# Fitting a nanobody to a charged stretch of β-sheet

How does one protein grip another where glutamates lie right beside hydrophobic side chains? Covering a leucine or a phenylalanine is usually favorable, but covering a carboxylate strips away water, and something has to replace it. That is the problem posed by the β-strands of our target, a UPF0033 domain-containing protein from Planctomycetota.

Here is the target: MSEKIKEIDLTGLKCPMPIVQLAKLMKQLDAGDEFTAFADDPAFCLDVEAWCNKTGHELLELQNDEKRLIAVIKKKEQ

And here is our starting nanobody: DVQLQASGGGSVQAGGSLRLSCVASQNLSARAIAGWYRQVPGSQRERVALITSRGIHYAGSVEGRFTISRDNAKNSIYLQMNNLKPEDSAVYYCRAIWRRSYWGQGTQVTVSS

In silico complex, binder last:
Amino acid sequence: MSEKIKEIDLTGLKCPMPIVQLAKLMKQLDAGDEFTAFADDPAFCLDVEAWCNKTGHELLELQNDEKRLIAVIKKKEQ
Amino acid sequence: DVQLQASGGGSVQAGGSLRLSCVASQNLSARAIAGWYRQVPGSQRERVALITSRGIHYAGSVEGRFTISRDNAKNSIYLQMNNLKPEDSAVYYCRAIWRRSYWGQGTQVTVSS
Repeated sequence: MSEKIKEIDLTGLKCPMPIVQLAKLMKQLDAGDEFTAFADDPAFCLDVEAWCNKTGHELLELQNDEKRLIAVIKKKEQ
Repeated sequence: DVQLQASGGGSVQAGGSLRLSCVASQNLSARAIAGWYRQVPGSQRERVALITSRGIHYAGSVEGRFTISRDNAKNSIYLQMNNLKPEDSAVYYCRAIWRRSYWGQGTQVTVSS
């Protein structure tokens, strides 16, 4: 059996495409599932925080390492 | 590159305890995300516990029974598992995230009724 994605690579994408891809991924996930996103568009920091607040998904981590942005997100329980 | 070595698995009766250890081959940033995941054959790998800069996060099924910790001086991540249940039987994988993910090779935990 293949393992479902626990990571999504959003590097190279610019606003709004990183958030669009996260929304598509949510359709594949179950409530409470966690994943890690990697991005490099500076807008992603603000966009992902706003998106999680709007959707109710939990942002467990948001780091900016000068080469990459890293978000760990848990799909809301509902 | 960084390699993670998981250990501490084994067989135990229900109600028992085990402590898993995971040692990184190199010094990881103190800001690295650290976690434990588990997988039963035929199922998806699921998060058990995760340490992030925003806190410590547990799967609901293990909260109150499992405790994740880390010792940055020893490049180690630990999982203390108390009050084990047959449902906890799985291969447990440690994970560290710093610019990319690093995964341990897994350690088997088997809990008998």

Every structure and effect we discuss comes from comparing computed models of the complex, not from measurement.

In the starting model, the binder's CDR2 loop lies along target residues L59 to E61, with CDR1 beside it at E61 and Q63. CDR3 reaches the target's E7, E34, F38, I70 and D65, and the framework also meets E34. Edits are always in the binder, and we judge each mutant against the incumbent, the best design so far.

## The glutamates and the neighboring hydrophobic patch

We begin with S53N and S101F, which together give a poorer predicted binder. In the incumbent, binder S53 hydrogen-bonds to target E61 through both backbone and side chain, and S101 bonds to target E7. Losing those hydroxyls may be the cost, but the mutant cannot be placed reliably, so its contacts are unknown.

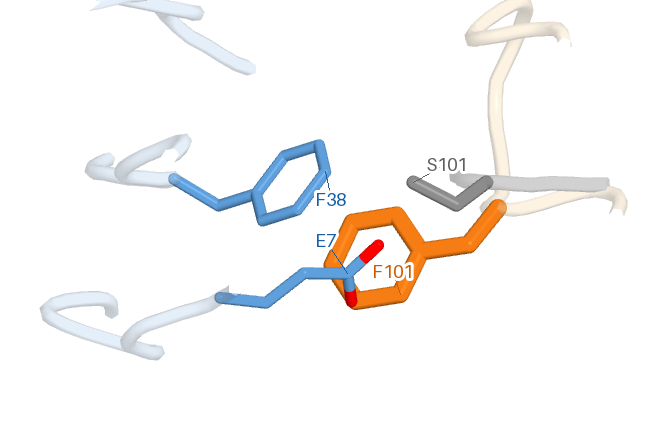
S101F is overlaid on the incumbent's pose near target E7 and F38, with the old side chain gray, the new one orange and target residues blue. Each close-up shows one of several predicted models, with close polar atoms joined by dashes; the text follows the consensus of the predictions, so the two can differ.

Next come R31H and R95K, and the modelled interaction gets much weaker. Binder R31 bonds through its backbone to target Q63, while R95 forms salt bridges with target E7 and E34 and a hydrogen bond to T36. Lysine keeps the charge but lacks arginine's broad, flat bonding group. That could explain why no clear pose emerges, though R31H may contribute.

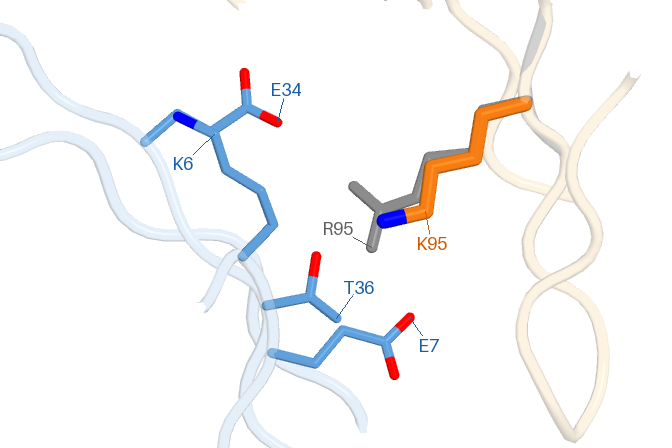
R95K is overlaid among target K6, E7, E34 and T36.

I97Y, alone, is predicted to be very damaging. The isoleucine rests against target F38 and I70. With tyrosine the docking becomes uncertain, which suggests that this hydrophobic patch cannot accommodate a larger ring with a polar tip.

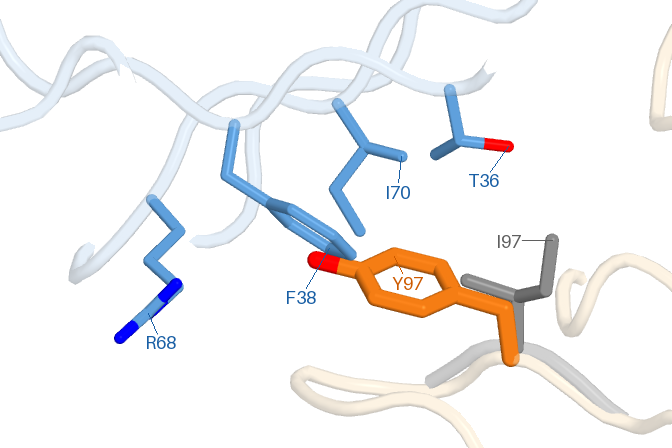
I97Y is overlaid beside target T36, F38, R68 and I70.

## The strand beside CDR1 and CDR2

Combine R54W with I97Y, and we get a far poorer predicted binder, with no dependable pose. Binder R54 normally lies across target L59, L60 and E61 and forms a salt bridge with E49. Since I97Y is harmful by itself, we learn little about tryptophan.

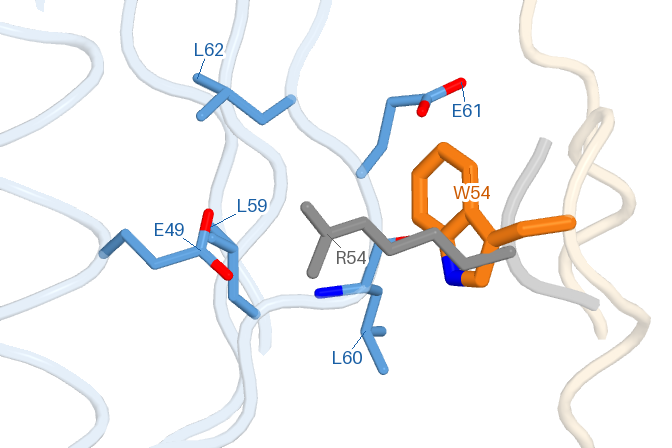
R54W is overlaid near target E49 and L59 to L62.

With R54I alone, the modelled interaction weakens sharply. Isoleucine offers hydrophobic surface but cannot pair with target E49, and the complex is no longer well defined. Apparently this branched hydrocarbon cannot stand in for arginine.

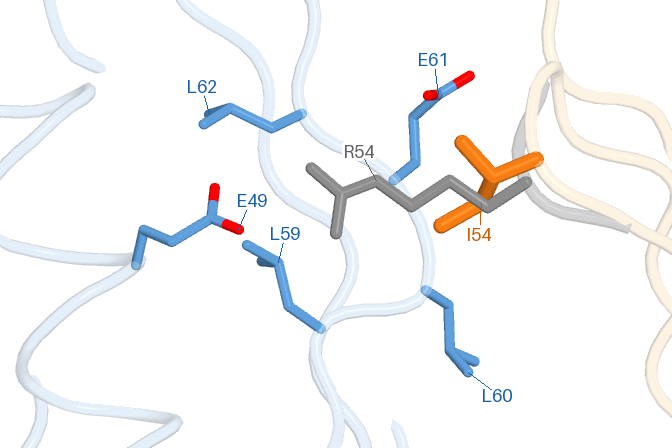
R54I is overlaid beside target E49 and L59 to L62.

R54A is also predicted to be very damaging. Alanine gives up the salt bridge and most of the packing surface, again leaving no trustworthy pose. Crowding can hardly explain a side chain this small, so the likely need is arginine's reach, its charge, or both.

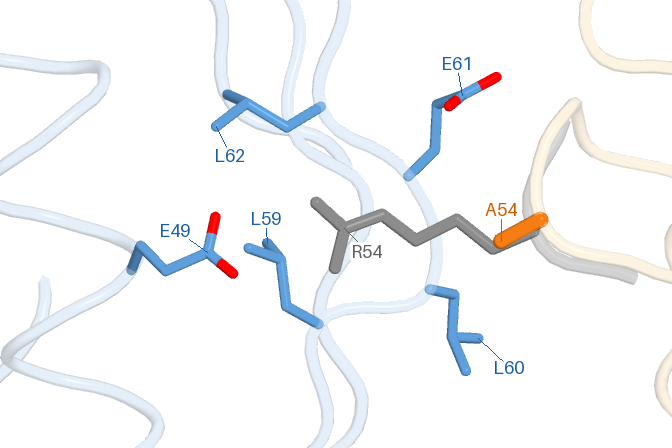
R54A is overlaid against target E49 and L59 to L62.

Now take I33L with T52Y: a much poorer predicted binder. Binder I33 leans on target E61, while T52 nestles against target L60 and E61 and bonds to the L60 backbone. Tyrosine would carry that hydroxyl much farther out, but without a credible pose or separate edits, this explanation remains a guess.

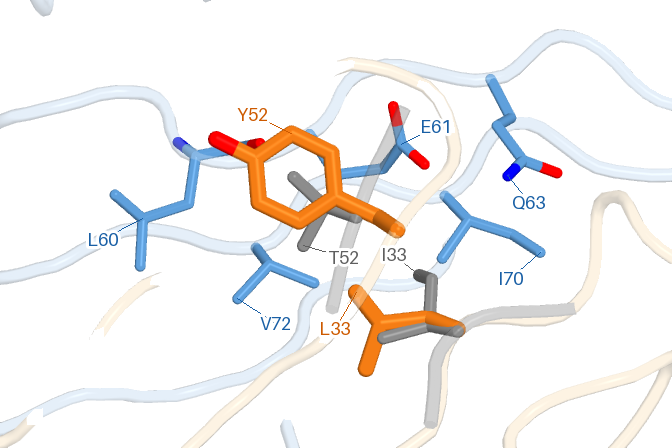
T52Y and I33L are overlaid near target L60, E61, Q63, I70 and V72.

I33P is predicted to be advantageous. Proline keeps the contact with target E61. Elsewhere, binder H57 gains a hydrogen bond to the target's L60 backbone and binder Q44 gains one to target D33, while binder R99 stops pressing on target D65 and leaves the like charge of K67. Proline restricts the backbone, so it may help by reseating the loops. This mutant becomes the incumbent.

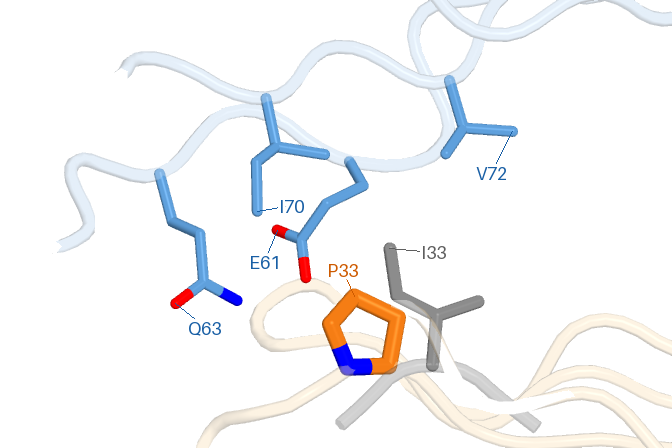
I33P is shown with target E61, Q63, I70 and V72.

## CDR3 and the loop around target D65

With W98F and R100E, the modelled interaction gets stronger. Before and after, binder position 98 only grazes target D65, and position 100 only grazes target F38, so local contacts do not explain the gain. Farther away, binder Q39 gains a bond to the target's E3 backbone, and binder R45 settles against target K4 despite their like charges. We carry both edits forward.

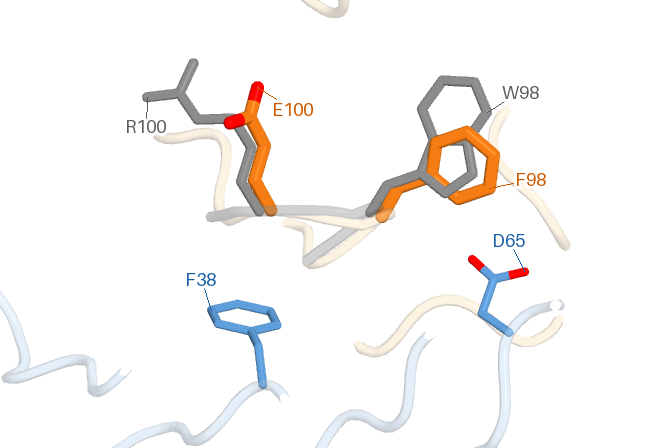
W98F and R100E appear with target F38 and D65.

F98M with R99G gives a better predicted binder, and we keep both. Position 98 still hardly meets the target. Glycine surrenders arginine's salt bridges to target D65 and E66, yet its backbone retains a hydrogen bond to target R68 and adds one to D65. Its flexibility may let the loops fit more closely, although methionine could share the credit.

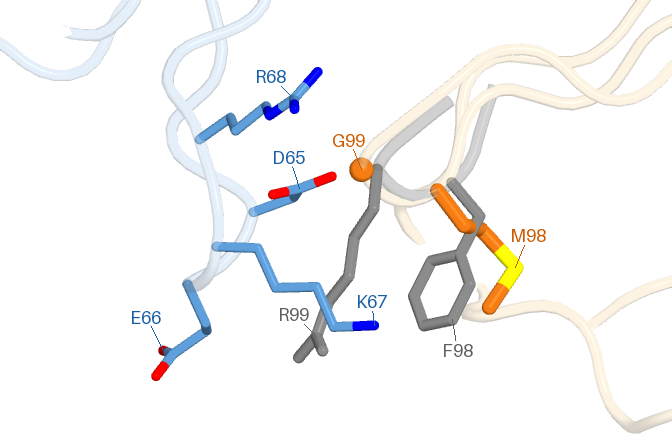
R99G and F98M are shown along target D65 to R68.

## Across the face of the sheet

L50I and R95I together are predicted to be severely damaging. Binder L50 sits against target V72, and R95 spans target E7 and E34. Isoleucine at 95 would leave those acids without that positive partner, a plausible reason for the unresolved pose, though altered branching at 50 may also matter.

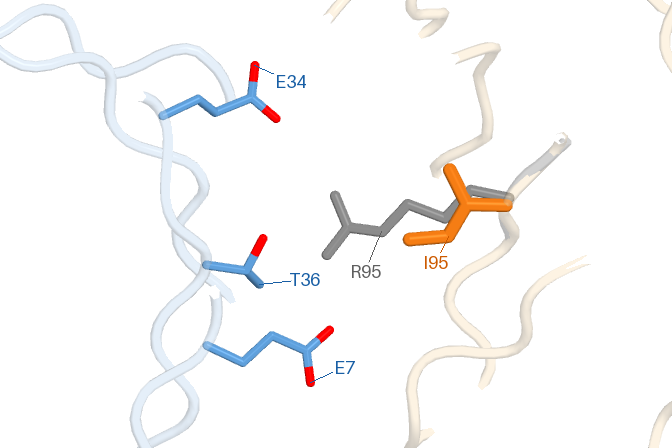
R95I is overlaid among target E7, E34 and T36.

L50V with S53A makes the modelled interaction much weaker. Valine shortens the side chain facing target V72, and alanine removes the hydroxyl that bonds to target E61. Either loss could matter, and we have no reliable structure to consult.

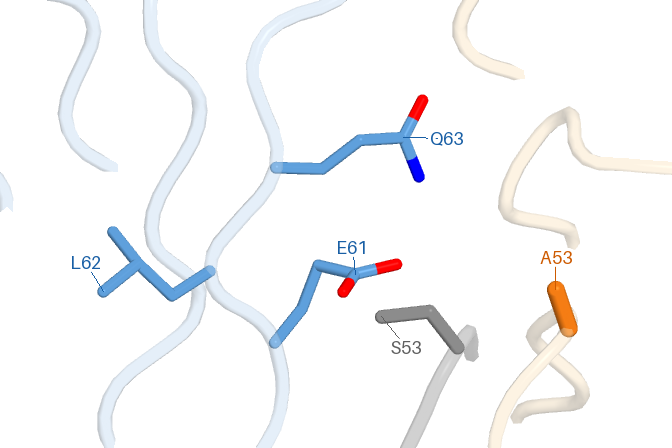
S53A is overlaid beside target E61, L62 and Q63.

P33K plus R54L yields a far poorer predicted binder. You might expect lysine to suit the nearby target E61, but the mutant finds no convincing placement. It sacrifices both proline's constraint and the salt bridge to target E49, consistent with the other replacements of binder R54.

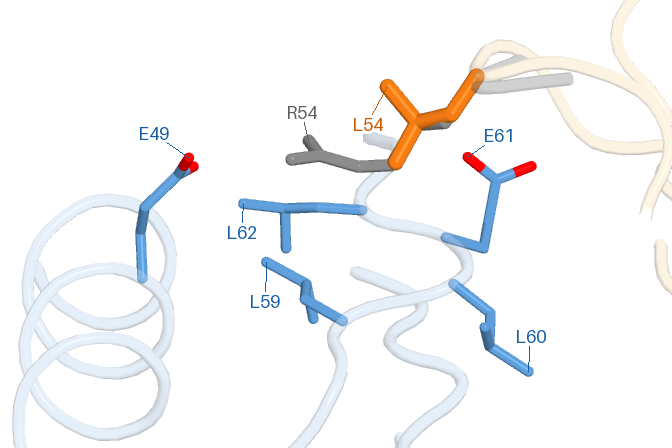
R54L is overlaid near target E49 and L59 to L62.

## CDR1 and CDR3 along target Q63 to R68

P33I and G99R restore starting residues, and the pair is predicted to be damaging. Isoleucine still touches target E61, but binder H57 loses its bond to the target's L60 backbone, echoing its earlier link with proline. Arginine bonds to the target's D65 backbone and keeps the backbone bond to R68, but now lies against R68's positive charge, which may be unfavorable.

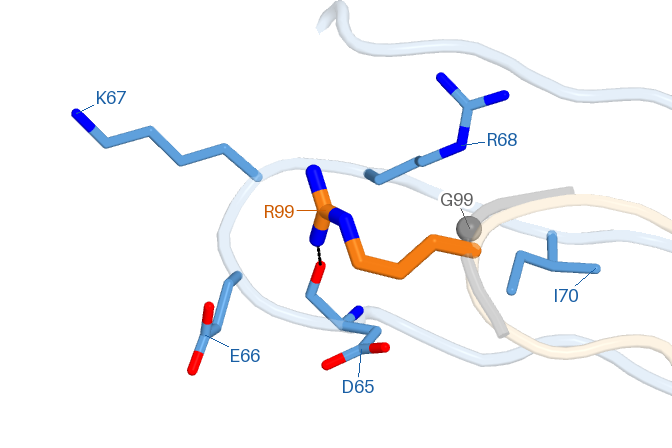
G99R is shown with target D65 to R68 and I70.

With R31K and S53Y, the modelled interaction becomes far weaker. By now binder R31 bonds to the target's N64 backbone as well as to Q63. Lysine may not reproduce that arrangement, and tyrosine may be too large for serine's place at target E61. The pose is too uncertain to tell.

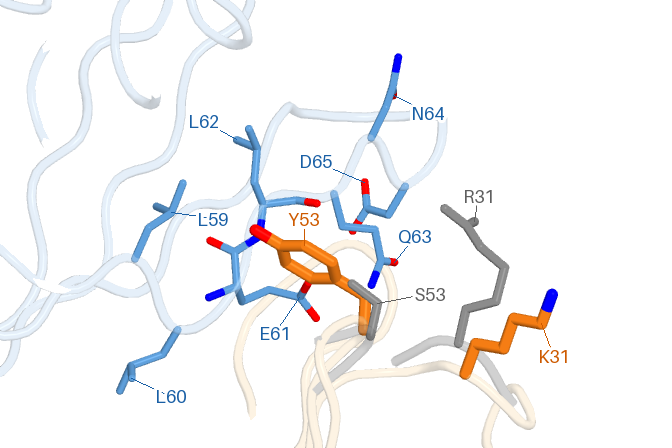
S53Y and R31K are overlaid along target L59 to D65.

R31Y with G99E is a poorer predicted binder. The backbone bonds to target Q63 and R68 survive, but position 31 loses its bond to target N64, and position 99 its bond to target D65. Glutamate may also be unwelcome near that aspartate.

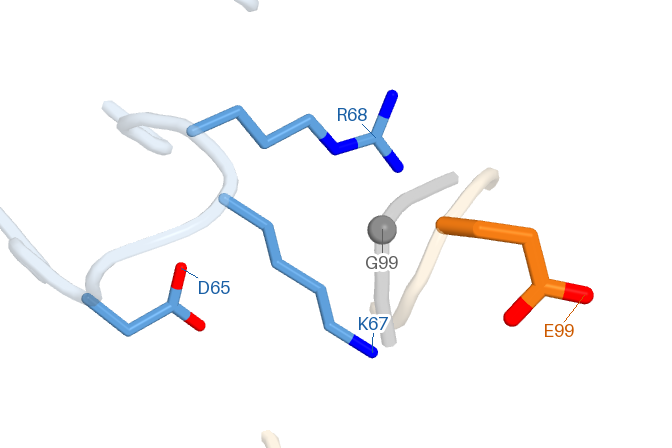
G99E appears beside target D65, K67 and R68.

A32T and M98F are predicted to be advantageous together. Neither alanine nor threonine at 32 makes lasting contact, but phenylalanine now rests on target D65 and K67, where methionine only brushed D65. Binder P33 also picks up target Q63, and the framework regains contacts with target E3 and I5. The same ring did little earlier, so perhaps its new context, with binder G99 and T32, seats it better. Both edits join the incumbent.

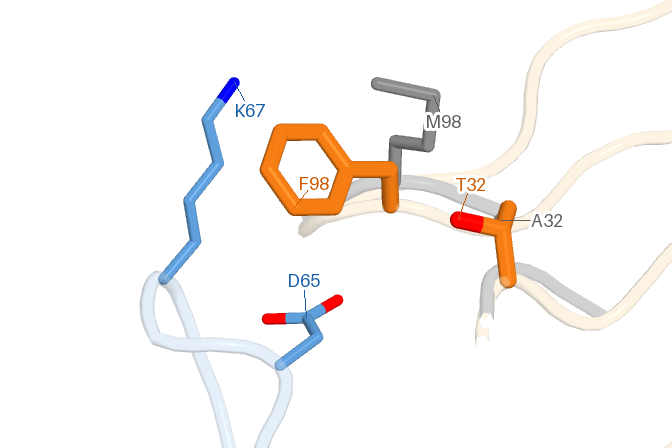
M98F and A32T are shown with target D65 and K67.

## Around target E7 and E61

S101H, alone, greatly weakens the modelled interaction. Serine hydrogen-bonds to target E7. Histidine can donate a hydrogen bond too, yet no settled pose results, suggesting that size and geometry matter here as well as polarity.

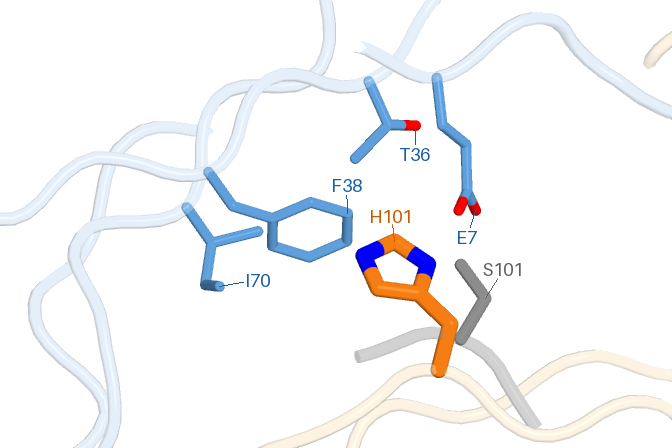
S101H is overlaid near target E7, T36, F38 and I70.

P33D with S101L gives a much poorer predicted binder. Aspartate bonds to target Q63 but brings a negative charge close to E61, while leucine trades the bond to target E7 for contact with I70. The whole pose shifts: binder R95 gains a salt bridge to target E61, and binder Y37 loses its hydrogen bond to target E34. The new contacts apparently fail to repay the disruption.

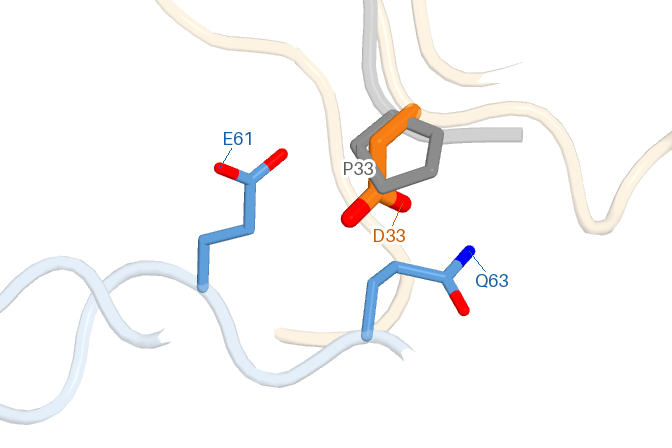
P33D is shown near target E61 and Q63, with the incumbent overlaid on the mutant's pose.

## What this surface asks of a binder

Our best design carries A32T, I33P, W98F, R99G and R100E, and is a far better predicted binder than the starting nanobody.

Here is its sequence: DVQLQASGGGSVQAGGSLRLSCVASQNLSARTPAGWYRQVPGSQRERVALITSRGIHYAGSVEGRFTISRDNAKNSIYLQMNNLKPEDSAVYYCRAIFGESYWGQGTQVTVSS

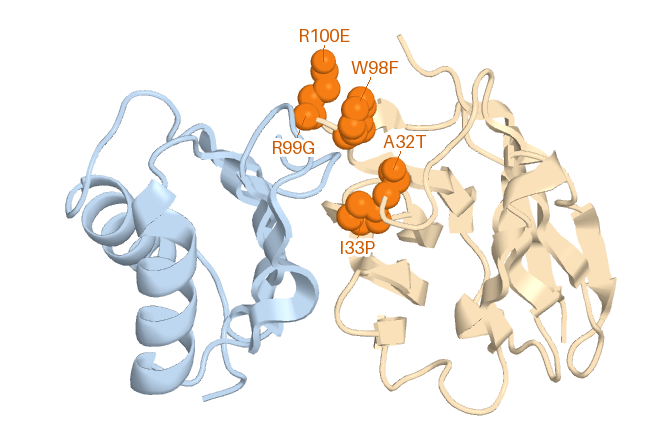
The final complex shows the target in pale blue, the binder in pale orange and side chains that differ from the start as orange spheres.

The predictions favor keeping the partners of the target's glutamates: binder R54 for E49, binder R95 for E7 and E34, and the binder's small hydroxyls, S53 and S101, for E61 and E7. They also favor aliphatic I97 on the target's F38 and I70. Single edits support binder R54, I97 and S101, whereas the case for R31, L50, T52, S53 and R95 rests on paired edits. Framework Y37 and R47 also engage target E34, but are untested.

Predicted gains lie around that core. The models favor proline at binder position 33 and, in combination with other edits, phenylalanine at 98 and glycine at 99 against the target's loop. They caution against putting bulky residues in place of the small polar ones, tyrosine at 97, or like charges beside target E61, D65 and R68, and against giving up the arginines that reach the target's E7, E34 and E49.